# A Three-Helix Minibinder and a Peptidoglycan-Binding Domain

Our target is a peptidoglycan-binding domain-containing protein from Microvirga, and the sequence shown may be just one domain of it.

Target sequence: MRPQPSRATSQASPPVEAPEPPAVESLPLTKEDISNAQEALTRLGYGVLKADGVLGLGTRRAIEAFQQRRGLPVTGRLGADTLRAIRDNRASAQP

Starting binder sequence: SSADERERRRLIRRVRRLIRRLPDPDKVRLYRRNLDKAIEEFRDIPVREAIDMLKTFERVVRQ

Computed backbone of the complex, before any changes:
Amino acid sequence: MRPQPSRATSQASPPVEAPEPPAVESLPLTKEDISNAQEALTRLGYGVLKADGVLGLGTRRAIEAFQQRRGLPVTGRLGADTLRAIRDNRASAQP
Amino acid sequence: SSADERERRRLIRRVRRLIRRLPDPDKVRLYRRNLDKAIEEFRDIPVREAIDMLKTFERVVRQ
Repeated sequence: MRPQPSRATSQASPPVEAPEPPAVESLPLTKEDISNAQEALTRLGYGVLKADGVLGLGTRRAIEAFQQRRGLPVTGRLGADTLRAIRDNRASAQP
Repeated sequence: SSADERERRRLIRRVRRLIRRLPDPDKVRLYRRNLDKAIEEFRDIPVREAIDMLKTFERVVRQ
């Protein structure tokens, strides 16, 4: 008797069961990374931001608007996925 | 300060001129709208902060 399909394993296949390498994308951003993102968001039309490397309120609002438009989680933070999307959009996306 | 206010006004005029000369009319509309919106907010922030925002925007427009 082998109940194999215990694979069925509950549908709650835990999405985190796969071992992940250390979350490199969670490393702290440099001031330069933030400044470059602020300029990119300004170029993409998400506001007029100062590129001072500081995540102030205006920058957070621009990040949220970008995330909402791209279908990313709206966190107001420059996580790795958001930074990647900003960089990709700057290279190939519409304004 | 009065000098900072004059600097801000000069920056706004310069950025508007740069935007108007851009070759892509969609960029002209986009940047003009974003500048006008930012100017509305300048009442609520220090003049030096507005100057820093305008300097960044000028750099973006010149590219």

Every structure and every binding effect in this talk is computed by a model, so please don't take any of it as an experimental finding.

## Helix 3, facing Glu39 and Lys50

We begin with R59K. In silico, this mutation should raise affinity for the target, so the mutant becomes the current lead. Residue 59 lies near the end of the binder's helix 3. Arg59 forms a salt bridge with the target's Glu39. Lys59 keeps that salt bridge and also rests against Glu39. Both side chains are positive, which suits an acidic partner, and the extra contact may account for the gain.

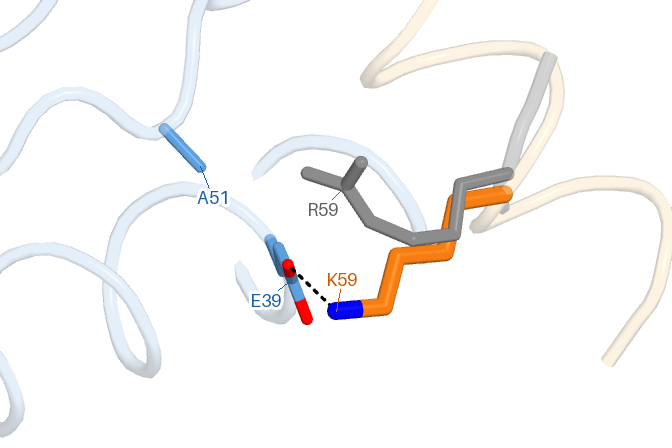
Close-up of R59K, with the old side chain in gray, the new one in orange, and the target's Glu39 and Ala51 in blue. Here and below, any dashes link polar atoms that lie close in one sampled model; the description keeps to bonds found in a majority of the models.

Next comes a triple mutant, S2P/R21S/D52A. Swapping in these three mutations will, by prediction, leave the binder a much weaker binder of the target, and the current lead stays. Residues 2 and 21 are in helix 1 and have no lasting contact with the target before or after. Asp52, in helix 3, lies against the target's Lys50, and so does Ala52. What Ala52 lacks is a negative charge to offer that lysine, which may matter. Still, the three mutations came together, so we can't pin the loss on any one of them.

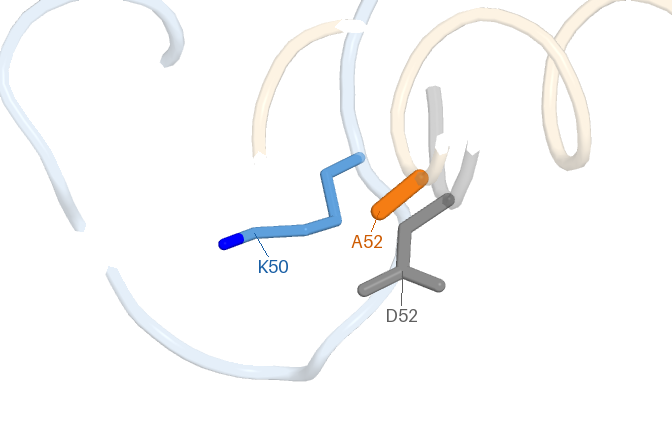
Close-up of D52A, with the target's Lys50.

## Helix 2, along Arg43 to Gly45

Now we cross to helix 2, for K27R. With this mutation, the modelled hold of the binder on the target tightens, and the mutant is our new current lead. Lys27 has no lasting contact with the target. Arg27 hydrogen-bonds to the target's backbone at Arg43 and Ala93. Both residues are positive, so charge alone doesn't explain the gain. The new hydrogen bonds plausibly do.

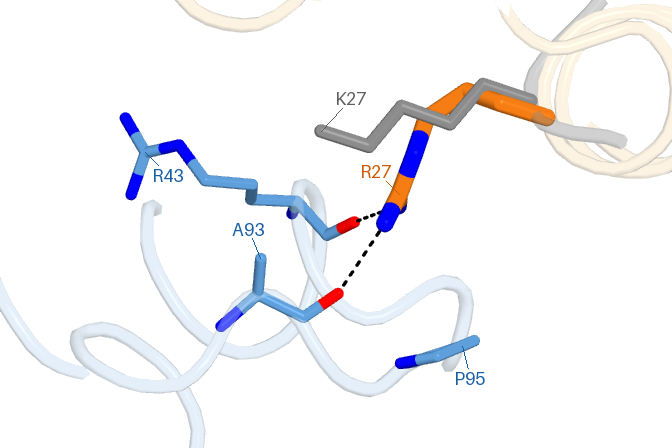
Close-up of K27R, with the target's Arg43, Ala93 and Pro95.

One turn along the same helix is L30H. The predicted outcome of L30H is that it destabilizes the complex with the target, so the lead is unchanged. Leu30 sits against the target's Gly45. His30 gives that up for a hydrogen bond to the backbone of Arg43. Meanwhile two binder neighbors lose backbone hydrogen bonds: Tyr31 to Arg43, and Asn34 to Gly45. It looks as though a polar side chain here gains one bond at the expense of its neighbors.

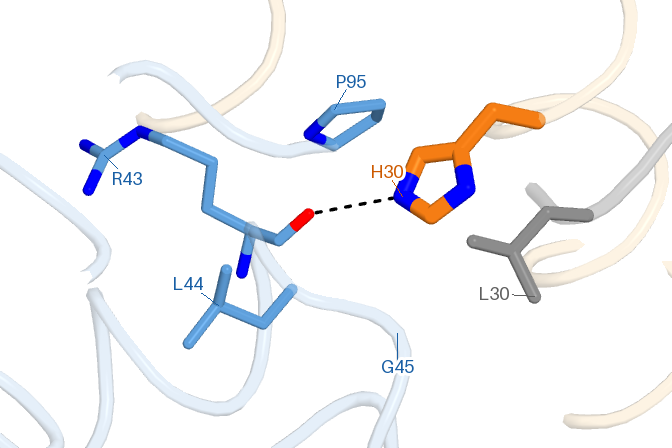
Close-up of L30H, with the target's Arg43, Leu44, Gly45 and Pro95.

## Into helix 3, near Lys50

P46D is in the loop that leads into helix 3. From what the model says, it likely has no effect on binding: the mutant comes out about level with the current lead, which we keep. Neither Pro46 nor Asp46 has a lasting contact with the target. Nearby, the binder's Glu49 picks up a salt bridge with the target's Lys50, yet the prediction hardly moves. That one salt bridge doesn't seem to be decisive.

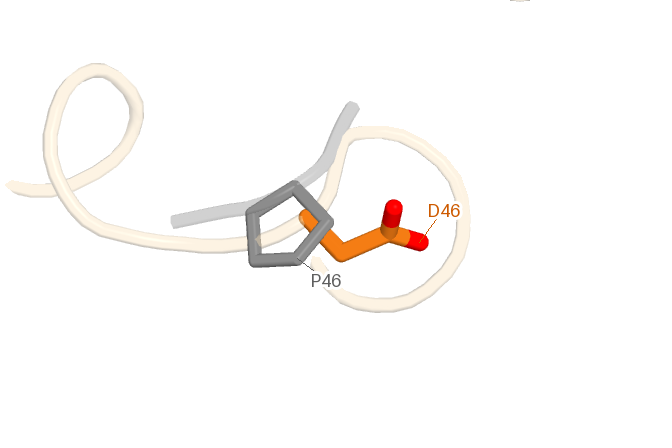
Close-up of P46D, where no target residue is close enough to be drawn.

That brings us to residue 49 itself, at the start of helix 3, and to E49W. In silico, E49W should lower affinity for the target by a wide margin, and the current lead holds. Glu49 lies against the target's Lys50, and Trp49 does too. The binder's Asp52 even gains a salt bridge with that lysine. The contacts alone, then, don't explain so large a loss. One possible reason is that tryptophan is bulky and has no negative charge to set against Lys50.

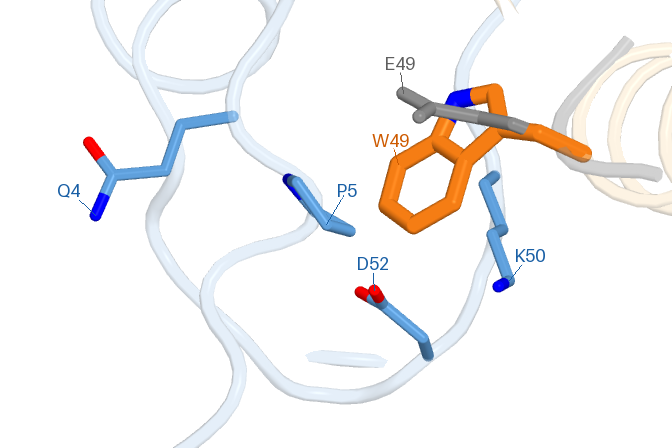
Close-up of E49W, with the target's Gln4, Pro5, Lys50 and Asp52.

## The end of helix 3, at Glu39, Thr42 and Arg43

V60I adds a single methylene group near the end of helix 3. Swapping it in will leave the binder a far weaker binder of the target, the model predicts, so the lead stays put. Val60 touches the target's Glu39, Thr42 and Arg43, and Ile60 touches the same three. The changes are next door: the binder's Thr56 loses its hydrogen bond to the backbone of Ala51, and Lys59 no longer rests against Glu39. Perhaps there is little room for extra bulk.

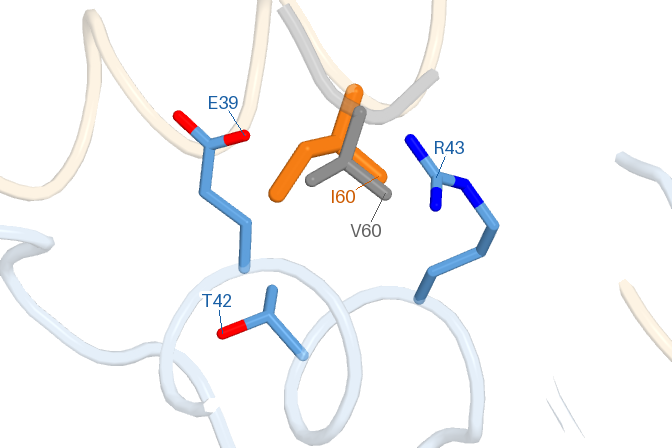
Close-up of V60I, with the target's Glu39, Thr42 and Arg43.

At the same position we can also go smaller, with V60A. With this mutation, the predicted hold of the binder on the target loosens, though less drastically than with V60I, and again the lead is kept. Ala60 still meets the target's Thr42 and Arg43 but no longer reaches Glu39. A smaller side chain probably fills less of the space that valine occupies.

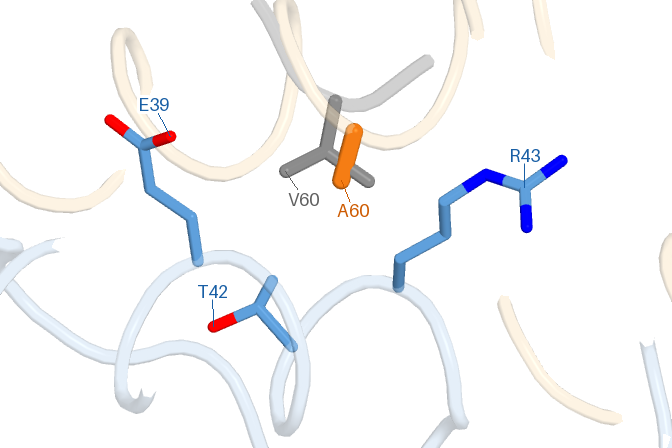
Close-up of V60A, with the target's Glu39, Thr42 and Arg43.

Back to position 59, where the current lead has lysine, for K59D. The computed outcome of K59D is that it strongly destabilizes the complex with the target, and the lead doesn't change. Lys59 holds the target's Glu39 through a salt bridge and close contact. The model can't place Asp59 with any confidence. The likely reason is charge: an acid facing an acid should repel, not attract.

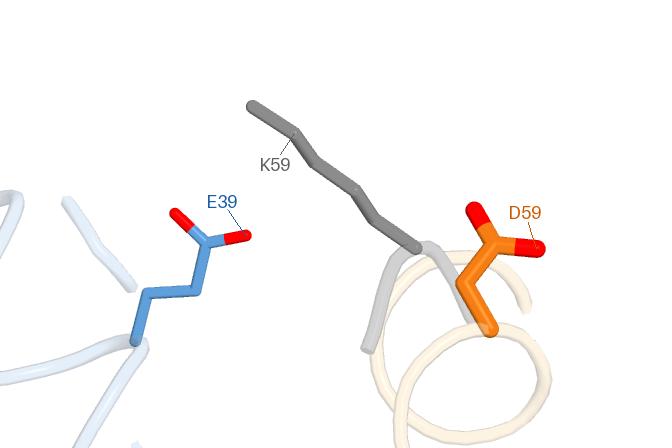
Close-up of K59D, with the target's Glu39.

Another triple mutant, all in helix 3, is E49D/F57L/K59R. From what the model says, this set likely enhances binding, and it becomes the current lead. Asp49 still touches the target's Lys50 and adds a salt bridge to it. Leu57 keeps Phe57's contact with Val48 but drops the one with Thr42. Arg59, the original residue restored, keeps the salt bridge with Glu39 without lysine's additional contact.

The neighbors shift as well. The binder's Thr56 gains contact with Thr42 and a hydrogen bond to the backbone of Leu49, but leaves Ala51's side, while Val60 moves off Glu39. For now, the gain belongs to the set and not to any single mutation.

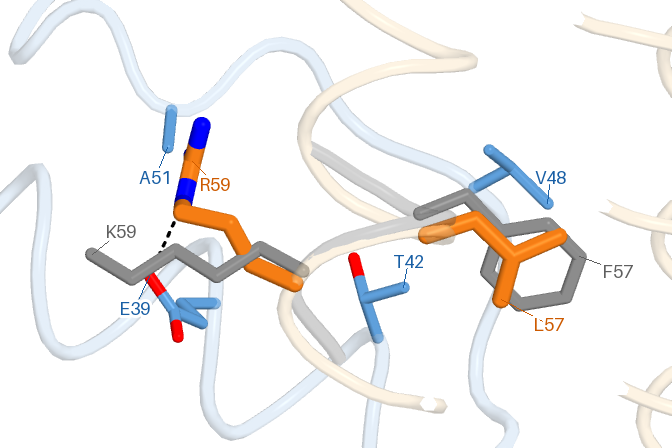
Close-up of F57L and K59R, with the target's Glu39, Thr42, Val48 and Ala51.

## Both helices, from Arg43 to Ala51

We return to helix 2 with R27F. In silico, R27F should lower affinity for the target substantially, so the lead survives. In this lead, Arg27 hydrogen-bonds to the backbone of the target's Arg43. Phe27 has no lasting contact at all. Its side chain is aromatic and nonpolar, so it can't replace that hydrogen bond.

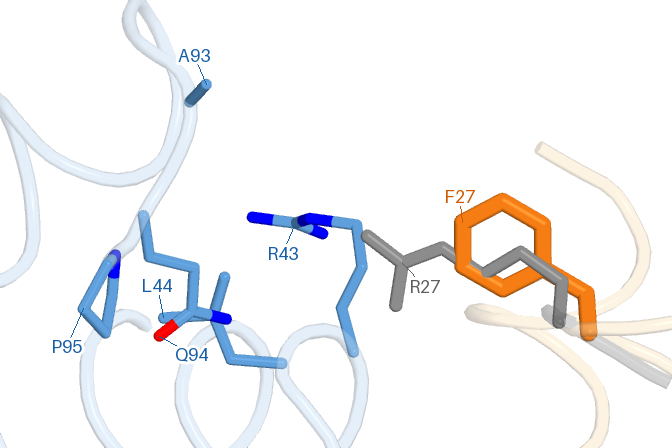
Close-up of R27F, with the target's Arg43, Leu44, Ala93, Gln94 and Pro95.

In helix 3 we have V60R. Swapping it in will leave the binder a much weaker binder of the target, according to the model, and the lead remains. Val60 touches the target's Thr42 and Arg43. Arg60 has no reliable predicted position. It is much larger than valine, and it brings a positive charge close to the target's own arginine, so either could be at fault.

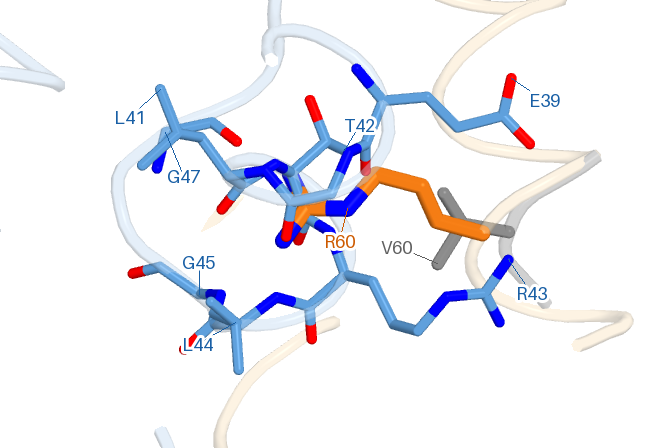
Close-up of V60R, laid onto the earlier design's pose, with the target's Glu39 through Gly45 and Gly47.

T56V is a subtle swap, because threonine and valine are nearly the same size. With T56V, the modelled hold of the binder on the target loosens badly, and the lead is retained. Thr56 touches the target's Glu39, Thr42 and Leu49, and hydrogen-bonds to the backbone of Leu49 and Ala51. Val56 still touches Thr42, along with Lys50 and Ala51, but both hydrogen bonds are gone. Losing the hydroxyl group is the likely cause.

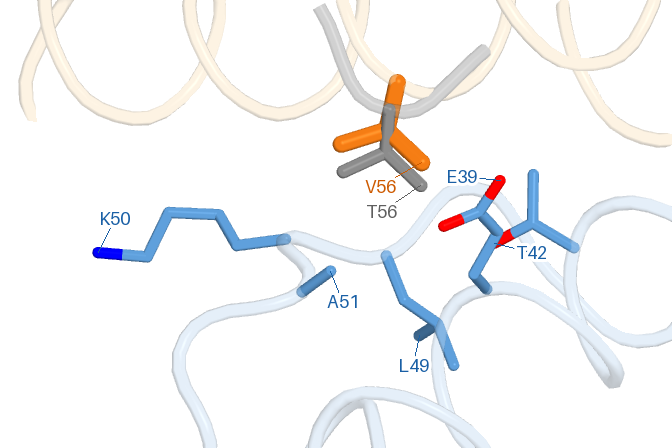
Close-up of T56V, with the target's Glu39, Thr42, Leu49, Lys50 and Ala51.

L57F puts the starting residue back at position 57, and so tests one part of the earlier triple mutant. The predicted outcome of L57F is that it strongly destabilizes the complex with the target, so leucine stays in the lead. Phe57 touches the target's Thr42 as well as Val48, one contact more than Leu57. But the binder's Asp49 loses its contact with Lys50, and Thr56 loses both its contact with Thr42 and its hydrogen bond to Leu49. The larger ring may be crowding its neighbors. In this setting, at least, leucine appears to carry a real share of the triple mutant's gain.

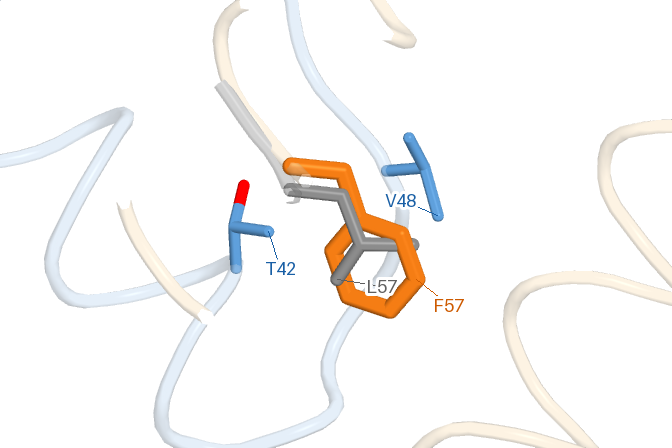
Close-up of L57F, with the target's Thr42 and Val48.

R27E reverses the charge at position 27. From what the model says, it likely diminishes binding, and by a lot, so Arg27 stays. Glu27 has no lasting contact with the target, and the hydrogen bond to the backbone of Arg43 is lost. The binder's Val60 gains a contact with Glu39, which evidently doesn't compensate. A negative charge might have been expected to suit the target's Arg43, so the lost hydrogen bond seems to matter more.

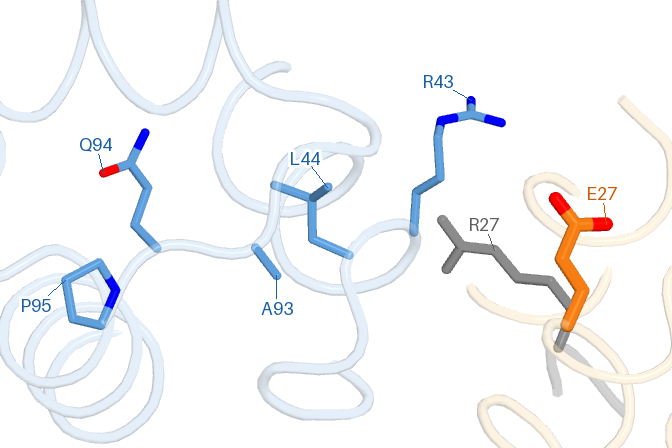
Close-up of R27E, with the target's Arg43, Leu44, Ala93, Gln94 and Pro95.

## The helix 2 face, from Arg43 to Val48

Y31W trades one aromatic residue for another. In silico, Y31W should sharply lower affinity for the target, leaving the current lead in place. Tyr31 rests against the target's Arg43 and hydrogen-bonds to its backbone. The model finds no dependable position for Trp31. Tryptophan is larger and lacks tyrosine's hydroxyl group, so being aromatic is apparently not enough here.

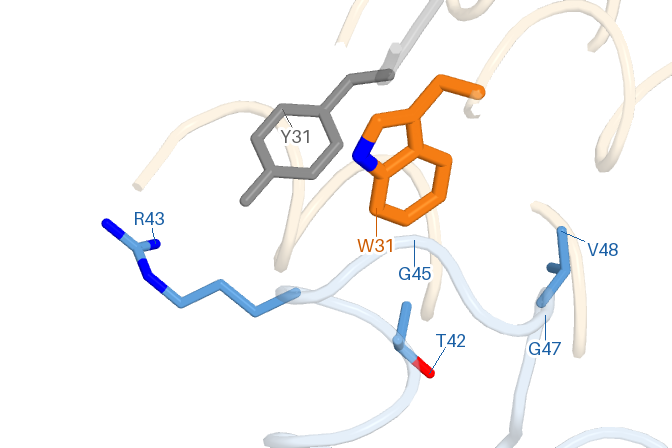
Close-up of Y31W, with the target's Thr42, Arg43, Gly45, Gly47 and Val48.

Further along helix 2 is A38Y. Swapping it in will leave the binder a far weaker binder of the target, the prediction says, and the lead stands. Ala38 sits against the target's Val48, and Tyr38 does the same. Elsewhere, the binder's Asn34 gains a contact with Gly45 and Leu57 one with Thr42, while Asp49 loses its contact with Lys50. That tally doesn't explain so large a drop, though the sheer size of tyrosine is a reasonable suspect.

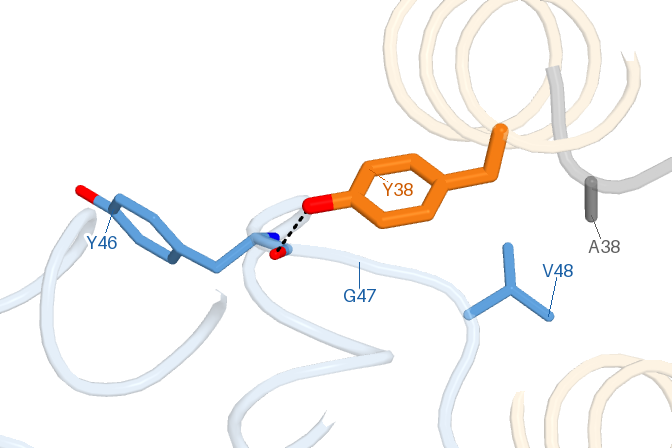
Close-up of A38Y, with the target's Tyr46, Gly47 and Val48.

Then comes L30F/Y31P/A38G, three mutations in helix 2. With this set, the predicted hold of the binder on the target loosens severely, and the lead is unchanged. Leu30, Tyr31 and Ala38 contact the target's Gly45, Arg43 and Val48 respectively, and none of their replacements gets a trustworthy position. Proline tends to disrupt helices, so Y31P is a natural suspect, but nothing here separates the three.

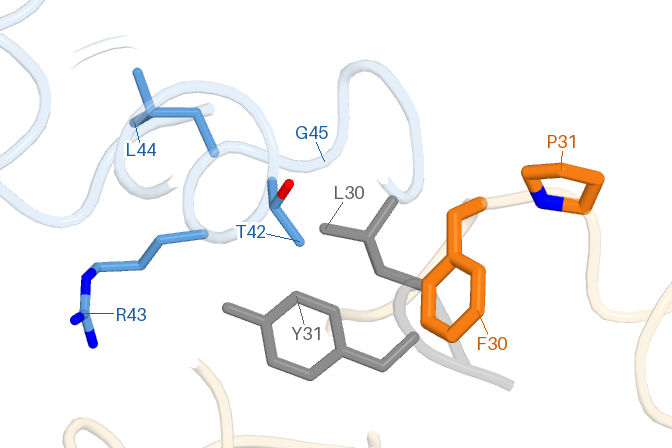
Close-up of L30F and Y31P, laid onto the earlier design's pose, with the target's Thr42, Arg43, Leu44 and Gly45.

## The final design

The best design overall is the lead that came out of E49D/F57L/K59R. Compared with the start it carries K27R, E49D and F57L, with arginine back at position 59, and it is predicted to bind far better.

Final binder sequence: SSADERERRRLIRRVRRLIRRLPDPDRVRLYRRNLDKAIEEFRDIPVRDAIDMLKTLERVVRQ

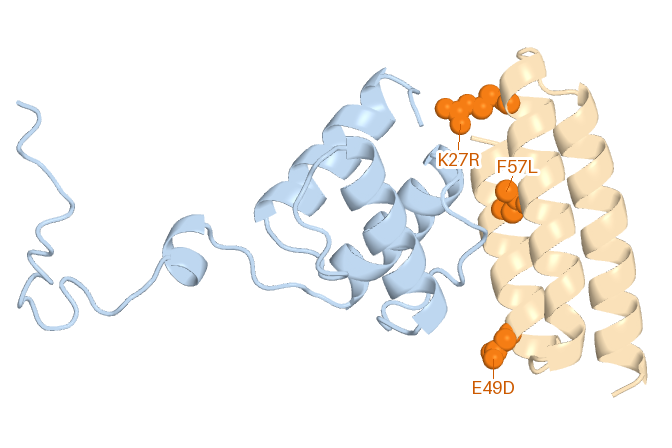
The whole final complex, with the target in pale blue, the binder in pale orange, and the side chains that differ from the start as orange spheres.

## What this target wants from a binder

The predictions favor two helices working side by side. On helix 2, they favor arginine at 27, where lysine, phenylalanine and glutamate all do worse and only arginine shows a hydrogen bond to the target's backbone. They favor leucine over histidine at 30, tyrosine over tryptophan at 31, and a small alanine over tyrosine at 38. Phenylalanine at 30, proline at 31 and glycine at 38 were seen only together, so their separate effects are unknown. Asn34 hydrogen-bonds to the backbone of Gly45 but was never varied.

On helix 3, the target's Lys50 sits opposite acidic residues at 49 and 52. Tryptophan at 49 is disfavored; the cases for aspartate over glutamate there, and for keeping Asp52, rest on combined mutations. Thr56 seems to need its hydroxyl group, and leucine is preferred to phenylalanine at 57. Position 59 calls for a positive charge to meet Glu39, with the choice between lysine and arginine unsettled. Position 60 favors valine: alanine, isoleucine and arginine all lose. Met53 touches Val48, Leu49 and Lys50, but was never varied.

What to avoid, on these predictions, is extra bulk where the fit looks close, an acid facing Glu39, and any swap that gives up a hydrogen bond to the target's backbone. And count contacts with care: several mutants keep theirs, or even add one, and are still predicted to bind worse.